# Nanobody substitutions at the interface with a lipocalin-like protein

The target was a lipocalin-like protein from Algoriphagus.

Target sequence: MRFIGIMILVLFVLSSCDREDDLPFELTAEGLVGTWEQYQYRGSTGIEKFETEYESTGKTITFFSDGEWESVDFFECDEGEYSVTDQILTMIFQCDDPVKTQLFRLKREKDQLIISPSCFEGCFYVFKKI

Starting nanobody, numbered sequentially along the chain: QVQLQESGGGLVQPGGSLRLSCIASGRTFLIQDMGWFRQVPGKERTFVSGISGAIGLTYYVNSVKGRFTISRDRAKNTVYLQMNSLKPEDTAVYYCAAIVAPGWGTYWGQGTQVTVSS

A model of the two together, with the target as the first chain:
């Protein structure tokens, strides 16, 4: 993990750029519309936390304005319907009979969307809009 | 509302293999995640492996990576833990667990004993 070098650079940036790149999206169905690529996974084994390298994965989720979604290489079922209420993303997976429903917590870190399914130890999928 | 039943535990020699199974019944369409924990007498229950319900992403505690493989049969609501290259420190009661929405509660099976001893 390259935290020392990054921390030094962050300190220099914080003194000069605290407001200029803040173009957030809202954690609503409307704010999610578009295509998002996974850039990182953050996890835990209870005591130990870990993160993957921050990099393009080619794994995407697209949220459409009509309440449908599609994915590439992220979900086993690649299509369905979604809604957002109180920063909870509800996704219906159309490939299953009966259909399955999954709930995800949403969080924003600057321009990054974090989607968190329920996991025993914490699972955080970090996305950037493309 | 969700019941979990483990099977496949037993006694094996170091280097051996076992395959655990966990079948879920009841309101299984609400299951968000399934996985395995283990407990050694006198210690707290610890995470071993999980598989994300919709994503199918598998994840493991470091001590079992490369030796244990979690998998599932979605149609049968069954999760498996293939345990290879078993070591004496893998000796524990293994519990199947499921996270169920809404409420995010965890449901547990009764446990199955795995003993690795010569």
């Amino acid at each position: 993990m390259r935290f020392i070098g990054i921390m030094i650079l962050v300190l220099f940036v914080l003194s000069s750029c605290d407001r200029e790149d803040d173009l957030p999206f809202e954690l609503t169905a409307e704010g999610l519309v578009g295509t998002w690529e996974q850039y990182q996974y953050r996890g835990s084994t209870g005591i130990e936390k870990f993160e993957t390298e921050y990099e393009s994965t080619g794994k995407t989720i697209t949220f459409f304005s009509d309440g449908e979604w599609e994915s590439v290489d992220f979900f086993e079922c690649d299509e369905g319907e979604y809604s957002v209420t109180d920063q909870i993303l509800t996704m219906i997976f159309q490939c299953d009979d009966p259909v399955k429903t999954q709930l995800f917590r949403l969080k924003r870190e600057k321009d990054q969307l974090i989607i968190s399914p329920s996991c025993f130890e914490g699972c955080f999928y970090v996305f950037k809009k493309i | 509302q969700v019941q979990l039943q483990e099977s496949g535990g037993g006694l094996v020699q170091p280097g051996g293999s076992l395959r655990l199974s966990c079948i879920a019944s009841g309101r299984t369409f609400l299951i968000q995640d399934m996985g395995w924990f283990r407990q050694v007498p006198g210690k707290e229950r610890t995470f071993v492996s999980g598989i994300s319900g919709a994503i199918g992403l598998t994840y493991y505690v470091n001590s079992v990576k490369g030796r244990f493989t979690i998998s599932r049969d979605r149609a049968k609501n069954t999760v498996y833990l293939q345990m290879n290259s078993l070591k004496p420190e893998d000796t524990a009661v293994y519990y199947c667990a499921a996270i169920v929405a809404p409420g995010w509660g965890t449901y547990w099976g009764q446990g199955t004993q795995v003993t690795v001893s010569s």

All structures and effects described here came from computation rather than from laboratory measurement.

## CDR2 and the neighbouring end of CDR1

The first variant combined G53R and G56S in CDR2 and was predicted to weaken binding. In the starting design, both glycines only grazed target Glu76, and Gly53 also lay near target Gln102. The variant gave no reliable pose, so its contacts could not explain the result, and the substitutions could not be judged separately. The starting design remained the baseline.

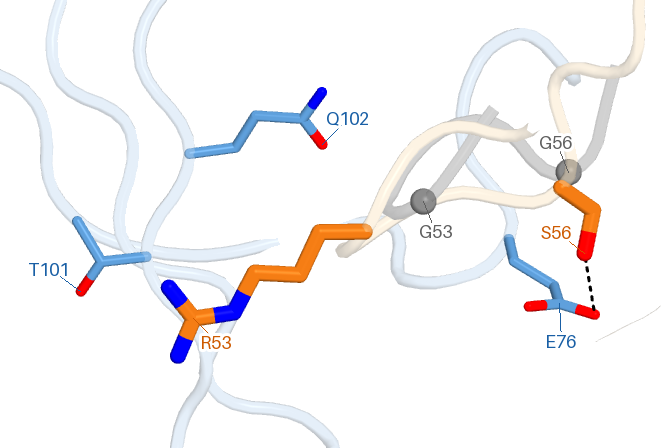
G53R and G56S near target Glu76, Thr101 and Gln102, with old side chains in gray, new ones in orange and target residues in blue. Throughout, dashed lines are the polar contacts of just the one model drawn; the description keeps to bonds found in a majority of the models.

G35V, at the end of CDR1, was predicted to be strongly deleterious. The nanobody's Gly35 had made marginal contact with target Phe120, and with valine the complex could not be modelled confidently. A branched side chain may have taken up space that the aromatic ring needed. The baseline was unchanged.

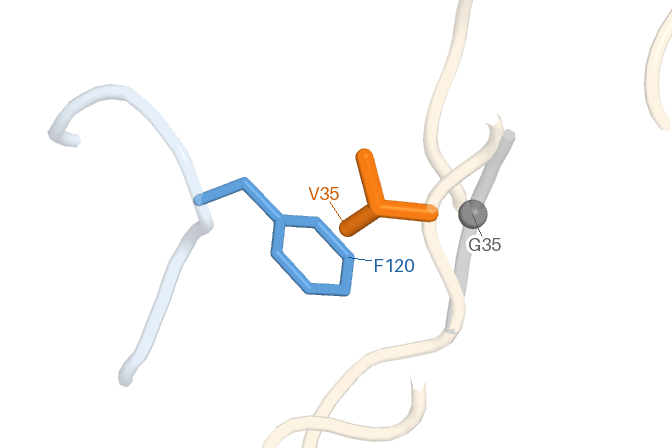
G35V beside target Phe120, with the variant laid onto the earlier design's pose.

Pairing G53N with I55Y in CDR2 was predicted to weaken binding. The nanobody's Ile55 had rested against an aromatic patch formed by target Phe74, Phe75 and Tyr125. Tyrosine might have been too large for it, but the pose was uncertain and Asn53 could equally have been responsible. Neither substitution was kept.

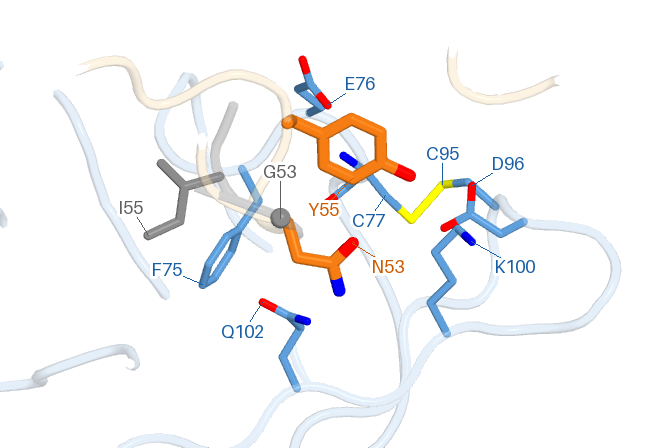
I55Y and G53N laid onto the earlier design's pose, near target Phe75, Glu76, Asp96, Lys100 and Gln102.

The combination of I55V and G56R was predicted to be beneficial and became the baseline. The shorter Val55 still reached target Phe74, Phe75 and Tyr125. Where glycine had offered little, Arg56 lay against target Glu76 and hydrogen-bonded to the backbone of Phe75, while its own backbone paired with that of Phe74. Arginine plausibly suited this acidic loop, although the variant did not isolate its contribution. The backbone hydrogen bond from nanobody Ala54 to target Gln102 was lost.

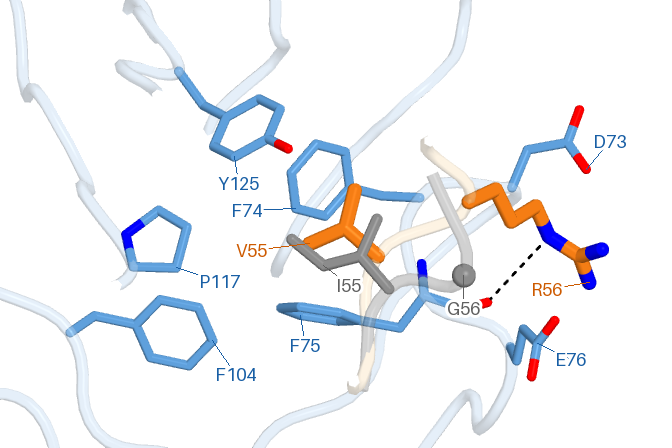
I55V and G56R with target Asp73, Phe74, Phe75, Glu76 and Tyr125.

D33R and G35Y, introduced together in CDR1, were predicted to weaken binding greatly, and were discarded. Both nanobody positions had faced target Phe120, but the variant docked differently. Arg33 hydrogen-bonded to the backbone of Phe120 and met target Cys123, while Tyr35 hydrogen-bonded to target Tyr41 and contacted Thr45 and Phe50. The added bulk may have been incompatible with the original pose, and the new contacts apparently did not compensate.

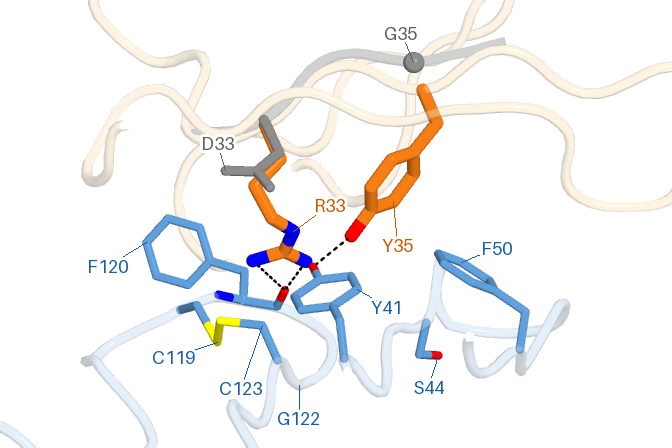
D33R and G35Y near target Tyr41, Phe50, Phe120 and Cys123, with the old binder laid onto the new pose.

A large loss of binding was also predicted for G35S with A54V, which left the baseline in place. Locally, little seemed amiss: Ser35 contacted target Phe120, and Val54 kept alanine's contacts with target Phe75, Phe93 and Gln102 and its backbone pairing with Glu76. However, nanobody Phe47 lost Phe120, and the hydrogen bonds from nanobody Ile31 to target Gln102 and from nanobody Gln32 to the target Thr101 backbone disappeared. Despite new contacts elsewhere, enlarging these small residues may have unsettled their neighbours.

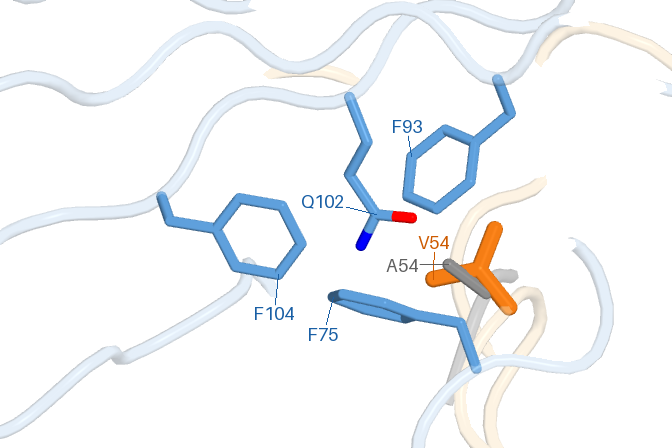
A54V among target Phe75, Phe93, Gln102 and Phe104.

S52N with G53S was predicted to strengthen binding, and this CDR2 pair was carried forward. The nanobody's Ser52 had made no consistent contact, whereas the longer amide of Asn52 hydrogen-bonded to the backbone of target Ser118. Ser53 remained at the margin of the interface. Nanobody Asp33 also gained a hydrogen bond to the target Phe120 backbone, and nanobody Gln32 and Ala54 reached target Ser118 and Phe104, respectively. Better engagement of the Ser118 to Phe120 loop was a plausible explanation, though neither substitution was tested alone.

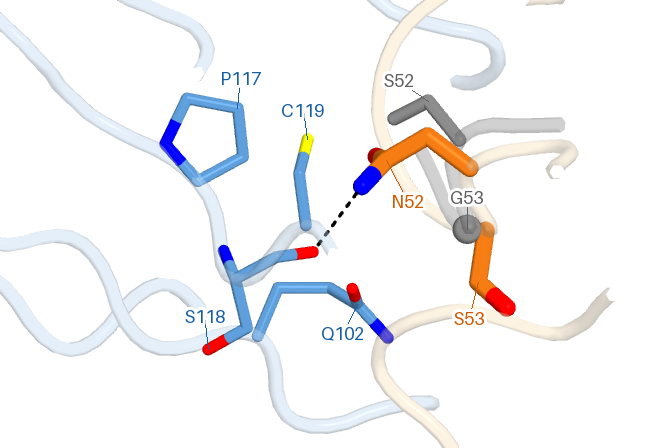
S52N and G53S with target Gln102, Pro117, Ser118 and Cys119.

## CDR2 and CDR3 around the Phe120 loop

Y59W was predicted to be highly deleterious and was not retained. The nanobody's Tyr59 had contacted target Cys119 and Glu121 and hydrogen-bonded to the backbone of Phe120. Tryptophan kept Cys119 and reached target Tyr41 and Cys123, but lost Glu121 and the hydrogen bond; nanobody Asp33 also lost its bond to the Phe120 backbone. The tyrosine hydroxyl probably supplied an interaction that a larger ring could not replace.

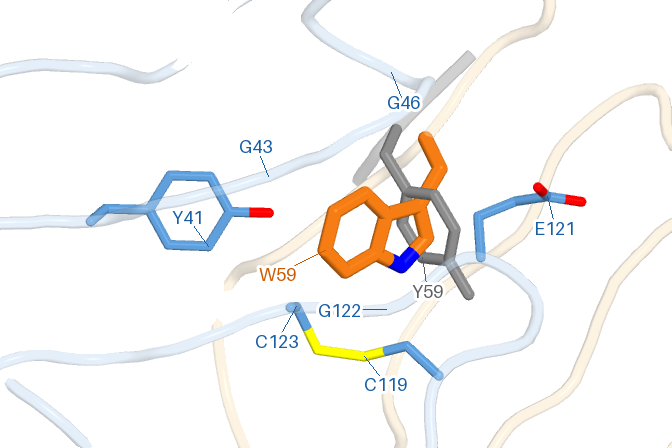
Y59W with target Tyr41, Cys119, Glu121 and Cys123.

Weaker binding was predicted for A54T in CDR2 combined with I99Y in CDR3, so the baseline stood. Thr54 lost alanine's contact with target Phe104, and Tyr99 kept target Ser118 and Phe120 but lost Cys119. In CDR1, nanobody Phe29 and Gln32 gave up their hydrogen bonds to the backbone of the target strand containing Thr101 and Leu103. Either larger side chain could have shifted the nanobody away from that strand.

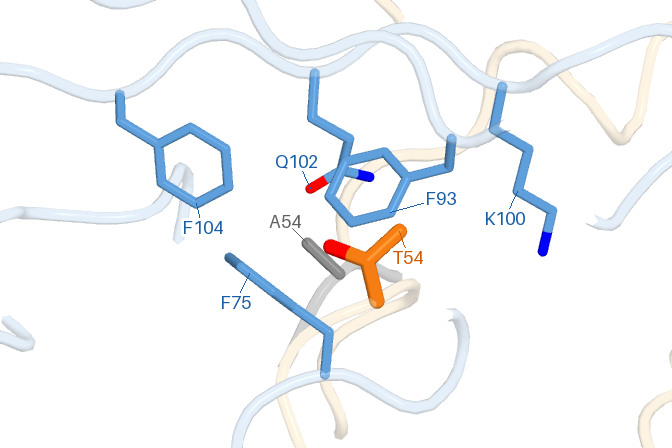
A54T among target Phe75, Phe93, Lys100, Gln102 and Phe104.

P102R in CDR3 was predicted to be deleterious and was set aside. Like the proline, nanobody Arg102 contacted target Leu103, and it also reached Ile88, but it brought a positive charge close to target Arg105. Hydrogen bonds from nanobody Phe29 to target Thr101 and from nanobody Asp33 to target Phe120 were lost. Charge repulsion may have contributed, as may the removal of proline's constraint on the loop.

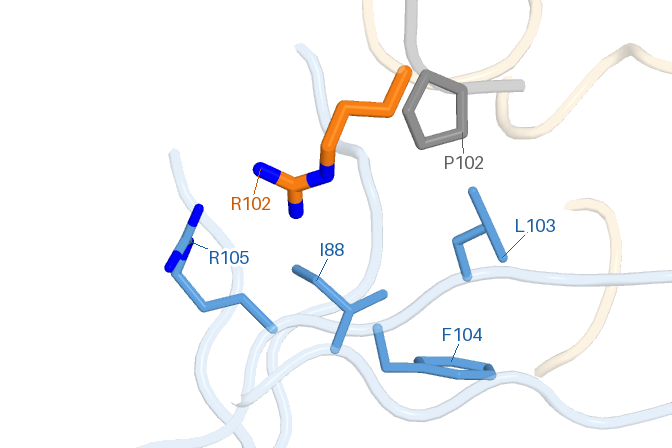
P102R with target Ile88, Leu103, Phe104 and Arg105.

Together, S53I and I99V were predicted to weaken binding substantially, and neither was adopted. Ile53 made no more contact than serine had, and Val99, like tyrosine before it, missed target Cys119. The hydrogen bond from nanobody Asn52 to target Ser118 disappeared, as did those from CDR1 to target Thr101. Isoleucine may have fitted position 99 particularly well, but bulk at position 53 was an equally possible cause.

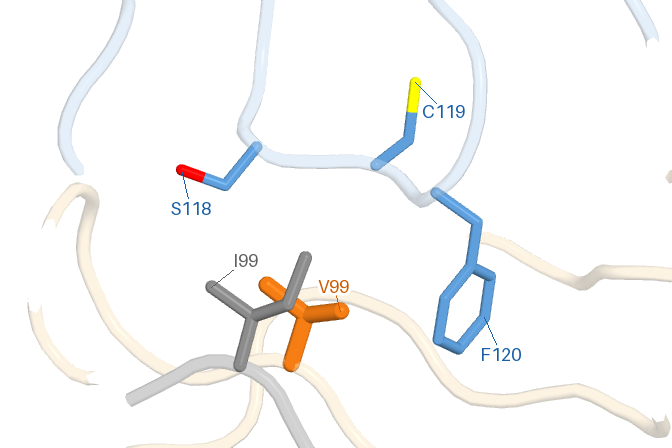
I99V against target Ser118, Cys119 and Phe120.

## CDR1 and CDR2 along the Thr101 strand and the aromatic patch

The CDR1 pair F29N and Q32H was predicted to be strongly deleterious, leaving the baseline unchanged. The nanobody's Phe29 had lain against target Pro98 and Lys100 and paired through its backbone with Thr101, whereas Asn29 made no lasting contact. His32 still touched target Gln102 but lost Ser118 and glutamine's hydrogen bonds to the backbone of Thr101 and Leu103. A flexible amide can both donate to and accept from an exposed strand edge, a geometry that the histidine ring may have been unable to reproduce.

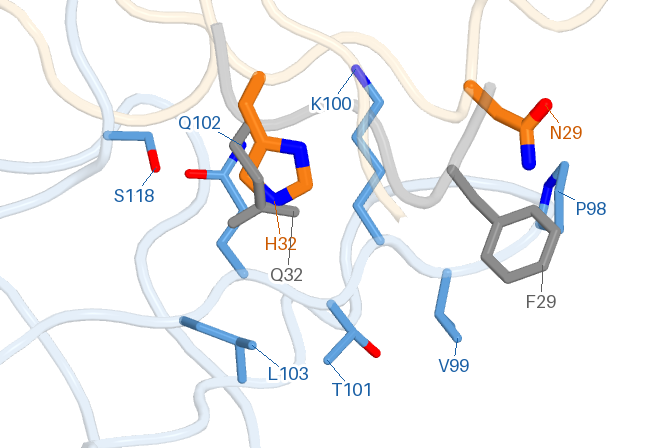
Q32H and F29N along target Pro98 to Leu103, with Ser118 also shown.

For V55E with P102I, a severe weakening of binding was predicted, and both were dropped. No dependable pose emerged, so any explanation was tentative. Glutamate would have placed a negative charge on the aromatic patch of target Phe74, Phe75 and Tyr125, close to acidic Glu76. Replacing nanobody Pro102, which had rested on target Leu103, could also have loosened CDR3.

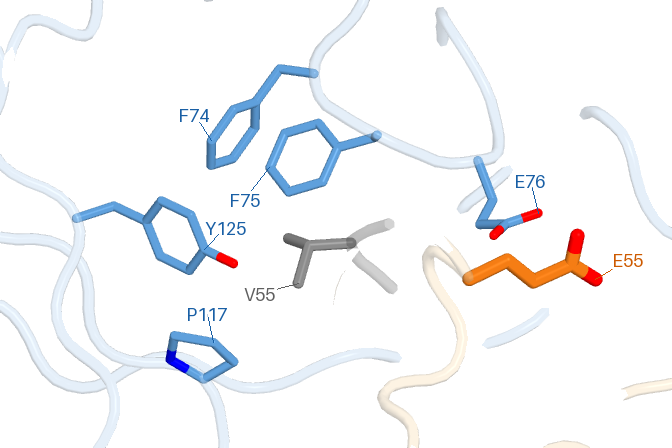
V55E laid onto the earlier design's pose, near target Phe74, Phe75, Glu76, Pro117 and Tyr125.

The reversion R56G was predicted to weaken binding sharply, so arginine was retained. In this baseline, nanobody Arg56 formed a salt bridge with target Asp73, hydrogen-bonded to the backbone of Phe75 and lay against Glu76. Glycine left only a marginal contact with Glu76, and the backbone pairing of nanobody Ala54 with that residue was lost too. This single substitution supported the inference that Arg56 anchored CDR2 to the acidic loop.

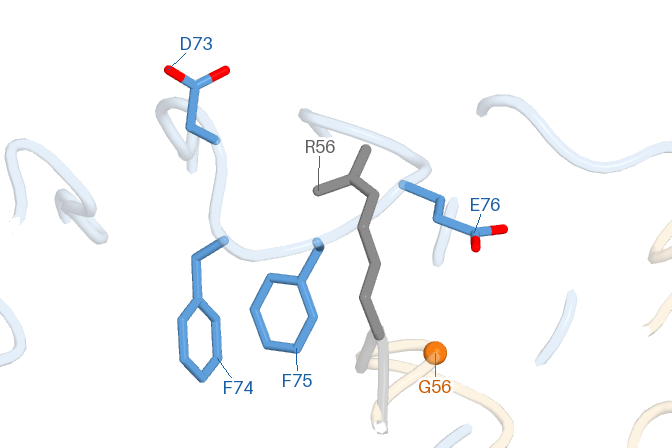
R56G with target Asp73, Phe74, Phe75 and Glu76.

A54G was predicted to be beneficial and gave a new baseline. Removing the methyl group cost the nanobody its packing at this position against target Phe93, Gln102 and Phe104. Gly54 nevertheless kept the backbone pairing with target Glu76 and added a backbone hydrogen bond to Gln102, while nanobody Val55 gained target Phe104 and Pro117. Glycine probably allowed the loop to settle closer, consistent with the poorer predictions for the variants containing valine or threonine here.

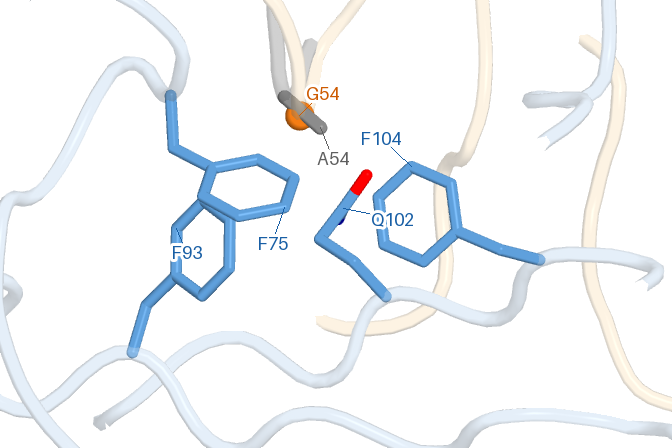
A54G among target Phe75, Phe93, Gln102 and Phe104.

On its own, F29N was predicted to be essentially neutral, and the baseline kept phenylalanine. Either nanobody residue paired with target Thr101 through the backbone, an interaction that need not depend on the side chain. This pointed to Q32H as the likelier cause of the earlier loss, although the baseline had changed in the meantime.

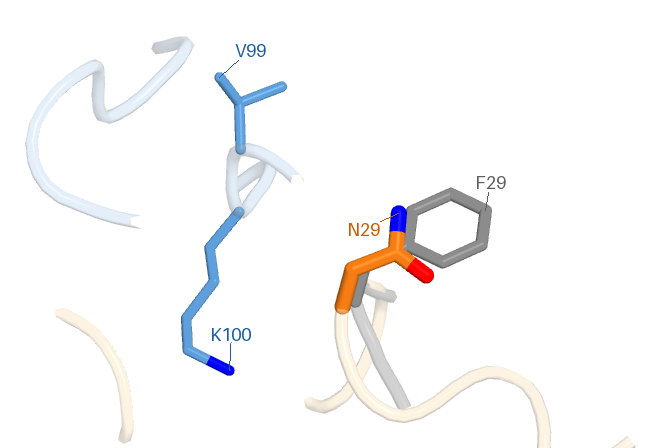
F29N near target Val99 and Lys100.

## The complete interface

The best design carried S52N, G53S, A54G, I55V and G56R, all in CDR2. Its interface was modelled with confidence, and it was predicted to bind much more strongly than the starting nanobody.

Final sequence: QVQLQESGGGLVQPGGSLRLSCIASGRTFLIQDMGWFRQVPGKERTFVSGINSGVRLTYYVNSVKGRFTISRDRAKNTVYLQMNSLKPEDTAVYYCAAIVAPGWGTYWGQGTQVTVSS

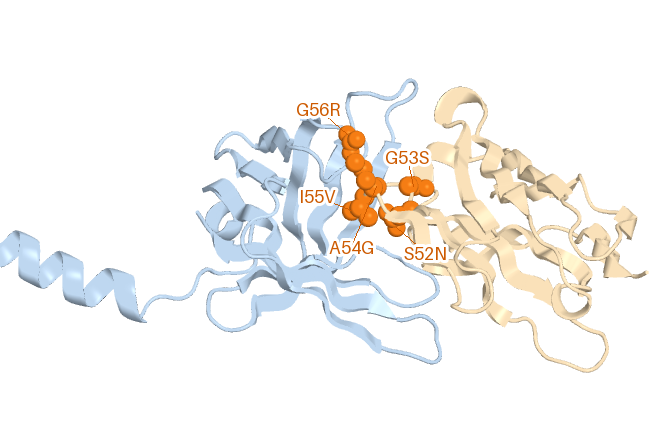
The final complex, with the target in pale blue, the nanobody in pale orange and the side chains that differ from the start as orange spheres.

The predictions favored a CDR2 with glycine at position 54, a compact hydrophobic residue such as valine at 55 against the target's aromatic patch, and arginine at 56 against its acidic Asp73 to Glu76 loop. At the target's Ser118 to Glu121 loop, they favored backbone hydrogen bonds from nanobody Asn52, Asp33 and Tyr59, with Ile99 alongside and framework Phe37 and Phe47 against target Phe120. Along the target's Thr101 to Leu103 strand, the amide of nanobody Gln32 appeared to matter more than the side chain at position 29. Framework Arg72 and Arg74, never varied, formed salt bridges with target Glu76 and Asp96.

The predictions disfavored replacing nanobody Gly35 or Pro102, exchanging Tyr59 for tryptophan and removing Arg56. Variants with residues larger than serine at position 53, branched residues at 54, tyrosine or glutamate at 55, or replacements for Ile99 also fared worse, though these were tested only in combination. Overall, the models favored small residues where the chains came closest, and polar side chains placed to meet the target's exposed backbone and acidic groups.